# Substitutions in a minibinder against an ATP-dependent zinc protease

Target sequence, from an ATP-dependent zinc protease of Alphaproteobacteria: MKTGSRSGPTKPDVIGWREYVALPDLGIPVIKAKVDTGARTSALNSRIEAFFEKDNARWVRFIIPRSSSHHRDLVVEAEVLDQRLIKNTSGIPEERVIIRSGLVLGWHHWHIEISLADRTNMGFDIILGRTSLKGRRVVINPARSFLAGQPQLNGNPASKAPTTSF

Starting minibinder, 68 residues: ESEEAKLMKELVNEYDPDYEVKGKKNSAYILEKKEPDGEIIAMVFVDKKEKSADVYTSDGQIYYLKKQ

Here is the predicted structure of the unmutated complex.
């Protein structure tokens, strides 16, 4: 490559142990996330309502209960990506539905896999597990919260997310 | 066109008539407004019973609209 660029890697953005995120492919503009490196797979607090067929694929309808980040129950339909055995907190495998969704965290736009689980008791709409963060240019400050700000639903083509301000 | 969509358009048009409906993703109506420096996206959630809407804009604002 003949660009002549010699810049090294950019500094990773710093995020807190909890952040607001969006799941725009699901029509979700803001929910509260806990960053949970003890979990492999991200989990969305939800109650499954039904399964159905659409466009030759299996789909799930589920409800994200209202919380501090949104004052309505959110009815969501998404294509089932997979069903996997995932160990619960007690180490017991449970079969869980997996979906794929875009994730917006600050100015970052990623695609992640999310398991559907009833996690009503934690005060968070979603936990972000290691597979959602691995290989991304972020680091977690466990003493800070909401460093990334509101999720930026469009990456506004006229502007670029600033480089990290360590 | 559904009764919900008509209500949504009525509420949004009173708030900001420059938004155009692009579609719907689950419970959220997806609207766009063109600006000289780009576009603003809004996700709009309608409550038919309360005749109200919540509007989440891509610049991070939240508006609560209600019909009298």
């Amino acid at each position: 490559m003949k660009t002549g660029s010699r810049s090294g890697p950019t500094k990773p953005d710093v995020i807190g142990w909890r952040e607001y995120v969006a799941l725009p492919d699901l029509g979700i503009p803001v929910i509260k996330a806990k960053v949970d490196t003890g979990a492999r797979t991200s989990a969305l607090n939800s109650r499954i309502e039904a399964f159905f067929e659409k466009d030759n694929a299996r789909w799930v309808r589920f409800i994200i209960p209202r919380s501090s980040s949104h004052h309505r129950d959110l009815v969501v339909e998404a294509e089932v990506l997979d069903q996997r055995l995932i160990k619960n907190t007690s180490g017991i495998p449970e079969e869980r539905v997996i979906i794929r969704s875009g994730l917006v965290l600050g100015w970052h736009h990623w695609h992640i896999e999310i398991s559907l689980a009833d996690r009503t008791n934690m005060g968070f709409d979603i936990i972000l597990g290691r597979t959602s963060l691995k290989g991304r240019r972020v680091v977690i400050n466990p003493a800070r919260s909401f460093l990334a700000g509101q999720p930026q639903l469009n990456g506004n083509p006229a502007s670029k997310a600033p480089t990290t301000s360590f | 066109e559904s009764e919900e969509a008509k209500l949504m358009k009525e509420l949004v048009n009173e708030y900001d008539p420059d938004y155009e409906v692009k579609g719907k993703k689950n419970s959220a109506y997806i609207l766009e407004k063109k600006e000289p420096d780009g576009e603003i996206i809004a996700m709009v959630f309608v409550d038919k019973k309360e005749k109200s809407a919540d509007v989440y804009t891509s610049d991070g604002q939240i508006y609560y609209l209600k019909k009298q």

The site on the target includes a helical turn (P24 to L26), the loop after it (G27 to V30), a polar loop (S69 to R72), a strand (L74 to E77) and loop residues L153 and N154. Binder residues 25 to 28 lie against the helical turn, G27 and the strand. The binder's third strand runs from N154 past P29 to R72, and its fourth and fifth strands reach H71.

Every structure and every effect on binding described here comes from computation, not experiment. Each variant is made from the running best, initially the starting design, and compared with it.

## F45H

Here is the prediction for F45H: binding is up. On the binder's third strand, F45 rests against target P29 and L74. Histidine keeps the L74 contact and hydrogen bonds to the backbone of target G27. That bond may outweigh the loss of the P29 contact and of binder N26's bond to target L26. F45H is carried forward.

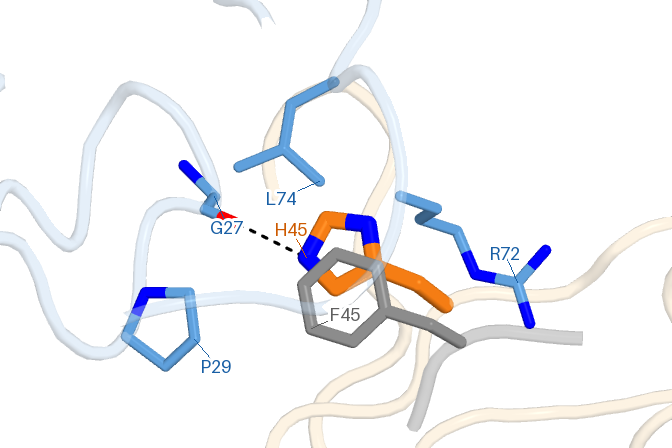
F45H beside target G27, P29, R72 and L74, with the old side chain gray, the new one orange and target residues blue. These views use one predicted model apiece and draw its polar contacts as dashes; the discussion ignores those that don't recur across predictions.

## E39K

Introducing E39K into the binder keeps its predicted affinity about the same. This third-strand residue bonds to target N154 through its own backbone before and after, which probably explains why reversing the charge matters so little. The running best is unchanged.

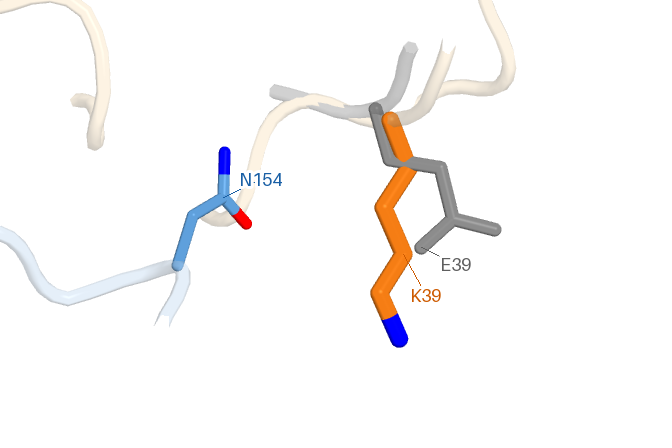
E39K beside target N154.

## Y19F/D47N

Introduced into the running best, Y19F/D47N produces a large loss in predicted binding. Binder loop residue Y19 has no lasting target contact, while D47, on the third strand, forms a salt bridge with target R72. The variant cannot be placed reliably on the target. Neutralizing D47 is a plausible cause, but an effect of Y19F cannot be excluded. Neither is kept.

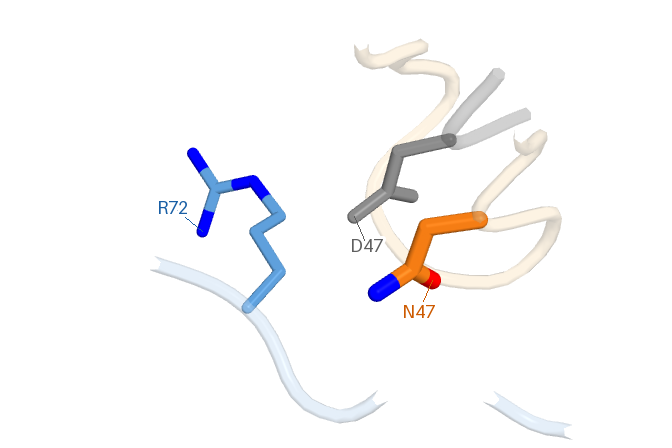
D47N beside target R72.

## S27A

Once S27A is in the sequence, modelled affinity is higher. The binder's loop serine hydrogen bonds to the backbone of target V75. Alanine instead nestles against target G27 and L74 and pairs its backbone with that of L26.

Nearby, binder K25 and N26 gain bonds to the target backbone at G27 and D25 respectively, and binder H45 touches target P29. A small nonpolar side chain seems to let the whole loop settle into place. S27A joins the running best.

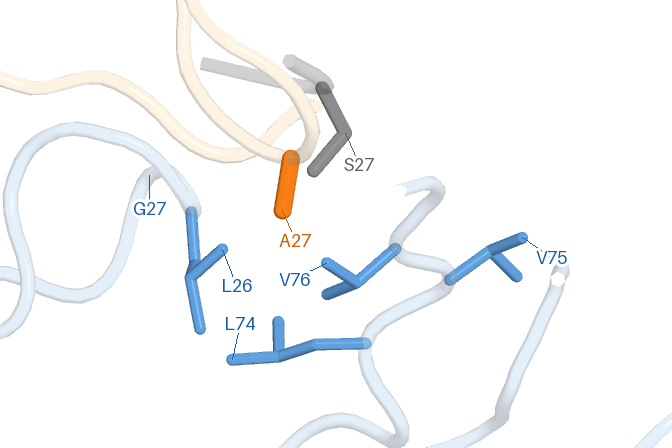
S27A among target L26, G27, L74, V75 and V76.

## E50D

With E50D, binding is expected to stay level with the running best. The shorter acid in this binder loop loses E50's salt bridge to target R72, and binder M43 loses contact with target P24. That particular bridge appears dispensable. E50 stays.

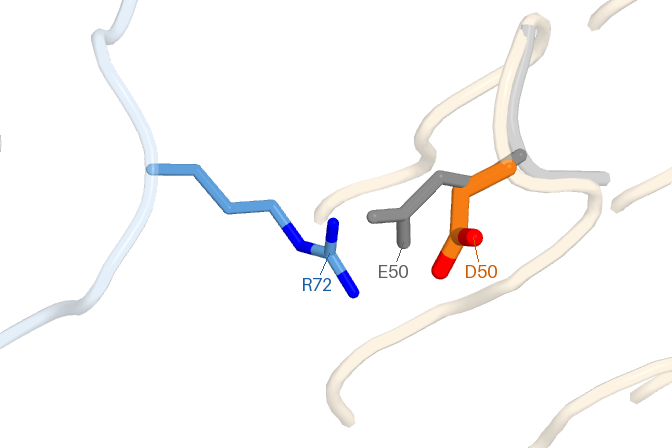
E50D beside target R72.

## A27E

The computed call for A27E is that binding is sharply down. Glutamate forms a salt bridge with target R72, touches L74 and V75, and bonds to the V75 backbone. However, the binder loop loses its bonds to the backbone of target D25 and G27, and position 27 no longer pairs with L26. The new contacts apparently cannot repay that disruption, and alanine stays.

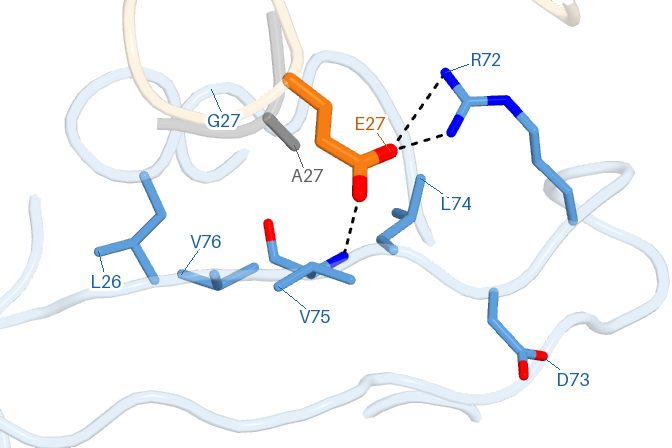
A27E with target L26, G27 and R72 to V76.

## H45F with A27 present

Introducing H45F, a return to the starting residue, greatly lowers predicted affinity. Phenylalanine still touches target P29 and L74 but cannot hydrogen bond to G27. The backbone bonds that arrived with S27A also disappear, suggesting that histidine helps hold the neighboring binder loop in position. H45 is retained.

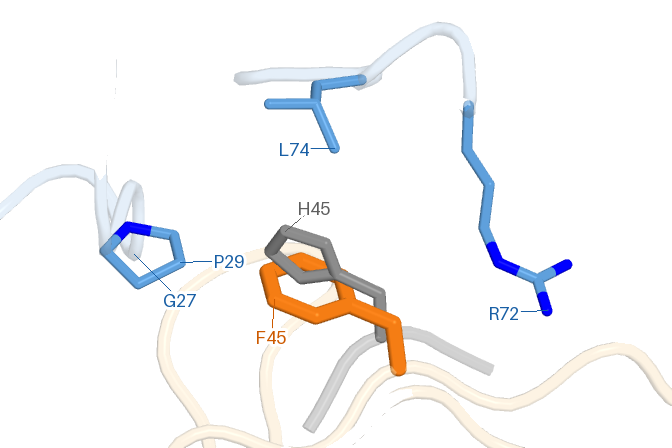
H45F beside target G27, P29, R72 and L74.

## N26I

Placed in the running best, N26I produces a large loss in modelled binding. This loop asparagine links the backbones of target D25 and E77 while lying against L26, V76 and E77. Isoleucine has no polar group and touches only target V75. The binder shifts, and its K25 and A27 lose their backbone pairing. The amide probably anchors the loop, and N26 stays.

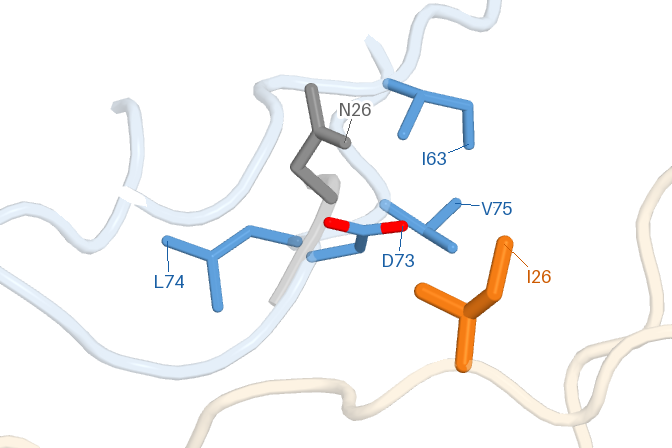
N26I near target I63, D73, L74 and V75, with the old binder laid onto the new pose.

## M43W

Once M43W is in the sequence, predicted affinity is far lower. From the third strand, methionine fits against a largely nonpolar target patch of P24, G27, I28, P29 and L153. Tryptophan yields no dependable arrangement of the complex. Its fused rings may be too broad for the space, though there are no contacts to confirm this. The substitution is dropped.

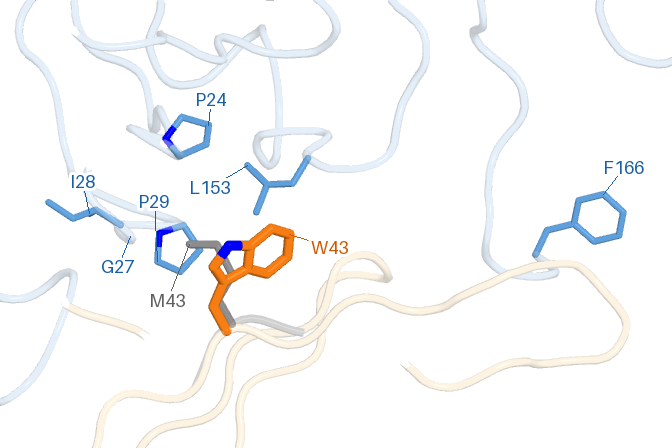
M43W with target P24, G27, I28, P29, L153 and F166.

## D54Y

With D54Y, binding is expected to fall far below the running best. On the fourth strand, D54 hydrogen bonds to target H71 and forms a salt bridge with R72. The variant's position on the target is uncertain, but a bulky neutral ring plausibly suits this basic loop less than a compact acid does. D54 stays.

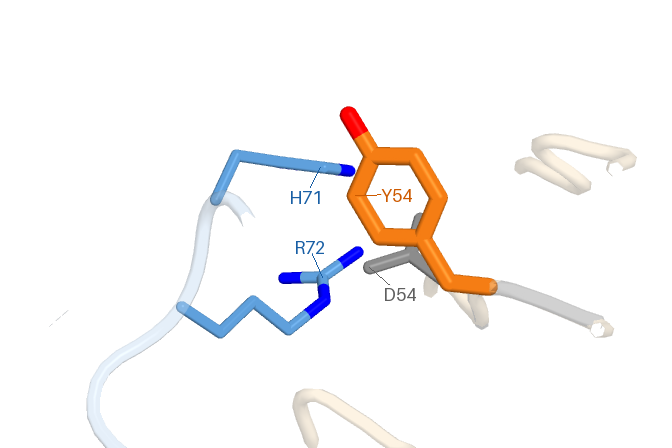
D54Y beside target H71 and R72, with the variant laid onto the earlier design's pose.

## E39K/M43Y

Here is the prediction for E39K/M43Y: binding is up. Binder K39 keeps the backbone bond to target N154, and Y43 covers the same patch as methionine. Binder N26 and H45 lose packing against target E77 and P29 respectively, so the contacts do not explain the gain.

E39K alone made little difference earlier, which hints at a good fit for tyrosine's single ring, but M43Y is not tested separately. Both substitutions are carried forward.

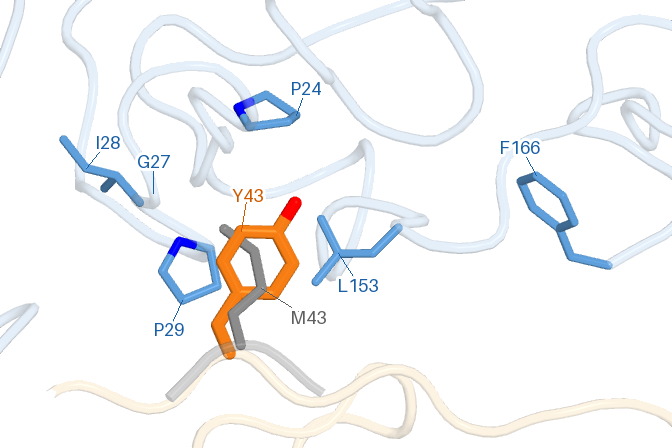
M43Y with target P24, G27, I28, P29, L153 and F166.

## H45F with K39 and Y43 present

Introducing H45F into this newer binder lowers its computed affinity. Phenylalanine touches target P29 and R72 as well as L74, but gives up the bond to G27. Binder residues 25 to 27 again lose bonds to the target backbone, supporting the idea that histidine's polarity matters more than added packing. H45 remains.

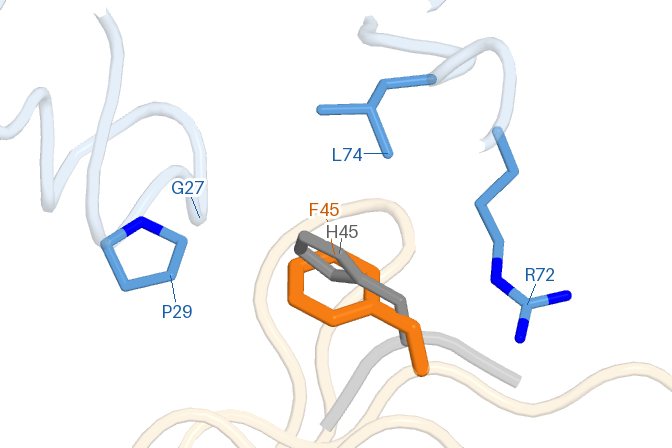
H45F with target G27, P29, R72 and L74.

## D54Q

Introduced into the running best, D54Q produces a loss in predicted binding. Glutamine trades the salt bridge with target R72 for hydrogen bonds to the backbone of S69 and H71. Together with D54Y, this suggests that the negative charge is what counts here. Aspartate is kept.

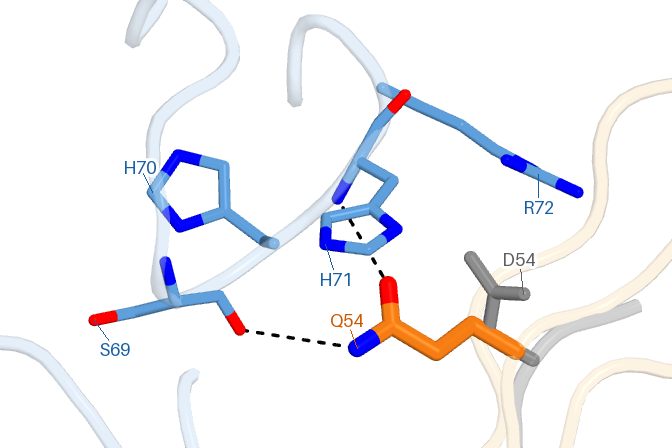
D54Q beside target S69, H70, H71 and R72.

## A27S

Once A27S restores the starting serine, modelled affinity is much lower. The binder shifts, and its residue 27 leaves target L26 and L74 to bond with D25 and E77 and touch V76. Binder K25 loses its bond to target G27, and binder N26 its bond to E77. The hydroxyl may favor a competing, less productive placement of the loop. Alanine stays.

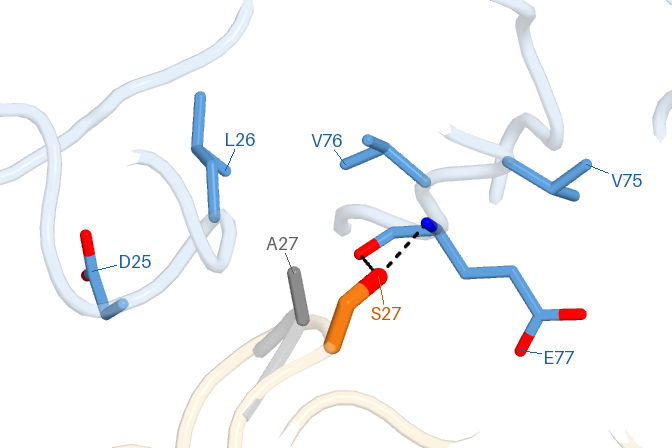
A27S near target D25, L26 and V75 to E77, with the old binder laid onto the new pose.

## S52E

With S52E, binding is expected to increase relative to the running best. On the fourth strand, serine's hydrogen bond to target R72 becomes a salt bridge. Glutamate joins binder D47 and D54 around the arginine, probably improving the match of charges. S52E is carried forward.

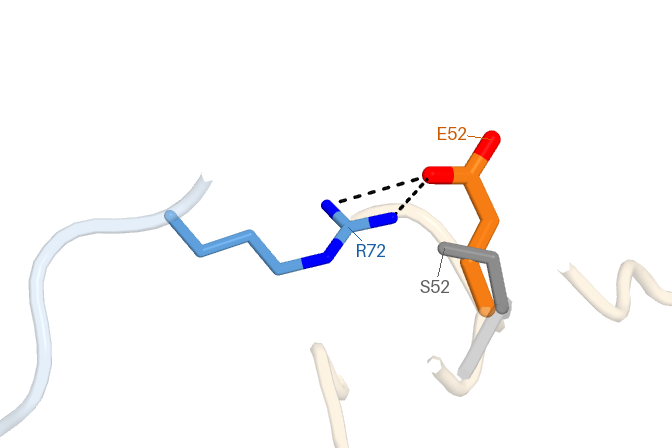
S52E beside target R72.

## I41L/D47R

For I41L/D47R, the computed call is that binding is steeply down. On the third strand, leucine keeps I41's contact with target N154 and adds L153. Arginine replaces D47's salt bridge with a positive charge close to target R72. Repulsion is the likelier explanation, although the substitutions are not separated. Both are discarded.

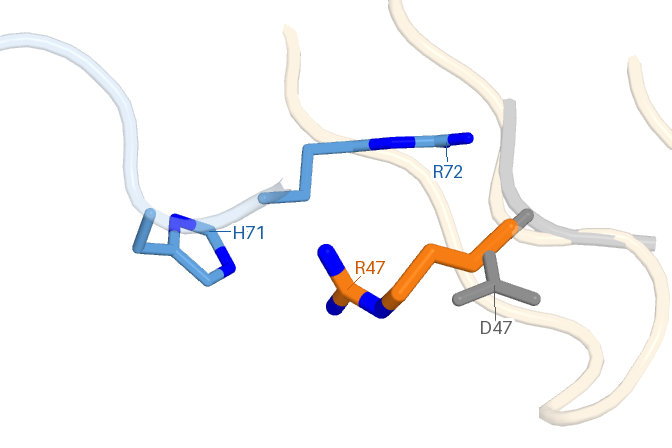
D47R beside target H71 and R72.

## A28S

Introducing A28S into the binder's second strand lowers predicted affinity. Serine keeps alanine's contact with target G27 and adds a hydrogen bond to its backbone. Meanwhile, binder K25 loses its own bond to G27, and Y43 loses contact with target I28. The hydroxyl may be displacing a more useful partner. A28 stays.

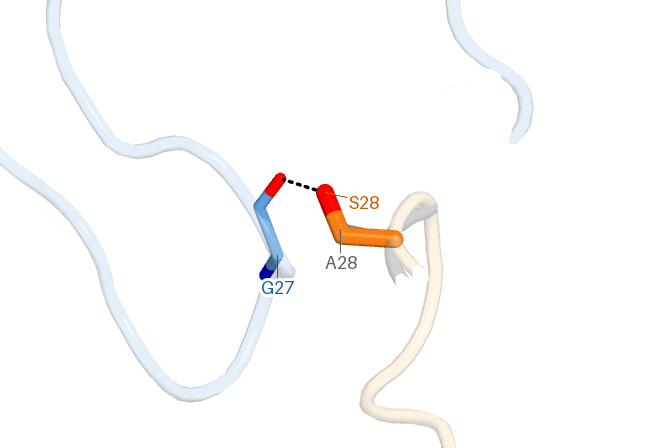
A28S beside target G27.

## N26S/A28L

Placed in the running best, N26S/A28L produces a large loss in modelled binding. Serine contacts target P24 and D25 but no longer spans to E77. Leucine reaches beyond target G27 to P24, P29 and L153. The binder shifts and loses its backbone pairing with target L26 and G27. Either the shorter anchor or the added bulk could be responsible, and neither substitution is kept.

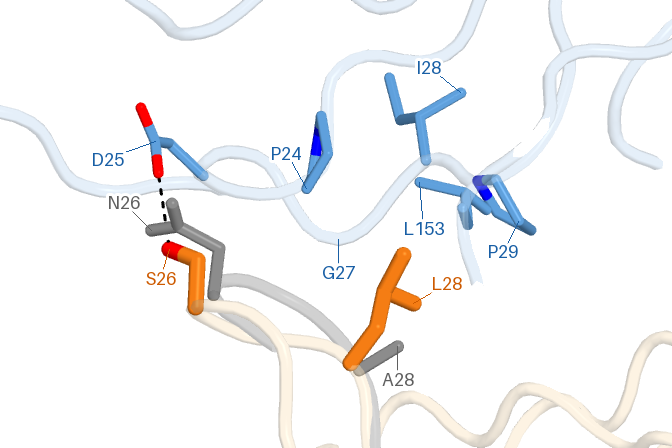
N26S/A28L near target P24, D25, G27, I28, P29 and L153, with the old binder laid onto the new pose.

## The design with S27A/E39K/M43Y/F45H/S52E

The best design overall carries S27A/E39K/M43Y/F45H/S52E. It is predicted to bind far better than the starting design, and its interface is modelled with confidence.

Final sequence: ESEEAKLMKELVNEYDPDYEVKGKKNAAYILEKKEPDGKIIAYVHVDKKEKEADVYTSDGQIYYLKKQ

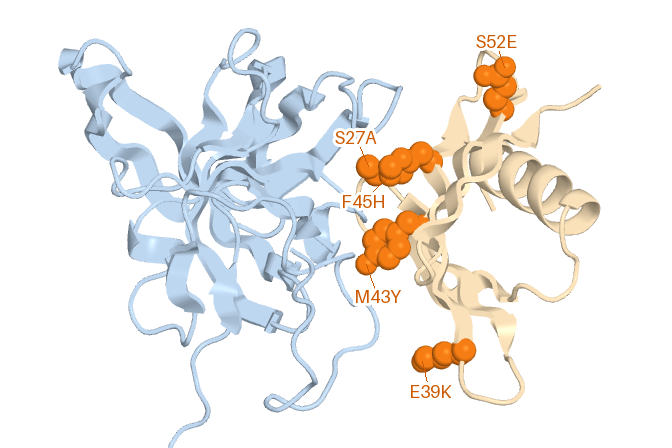
The whole final complex, with the target pale blue, the binder pale orange and side chains that differ from the start as orange spheres.

## What this target wants from a binder

The predictions favor a binder that hydrogen bonds to the target backbone from D25 to G27. Binder K25 and A27 do this through their own backbones, while asparagine at 26 links target D25 to E77 and histidine at 45 bonds to G27. Alanine is preferred at binder positions 27 and 28. Larger or hydroxyl-bearing replacements there, isoleucine at 26 and phenylalanine at 45 all come with a disrupted network, even when they add contacts.

At the nonpolar patch around target P29 and L153, the predictions accept methionine or tyrosine at binder position 43 and disfavor tryptophan. Tyrosine appears in the best design alongside K39, whose charge seems to matter little. Binder I41, Y56, S58 and Y64 supply further packing, though their individual contributions are untested.

Around target H71 and R72, the predictions favor acids at binder positions 52 and 54, and probably at 47, which is changed only in double variants. Neutral or positive side chains are best avoided there, whereas the salt bridge from position 50 seems optional. Across the site, a new contact tends to be favored only when it leaves the backbone bonding and this acidic cluster intact.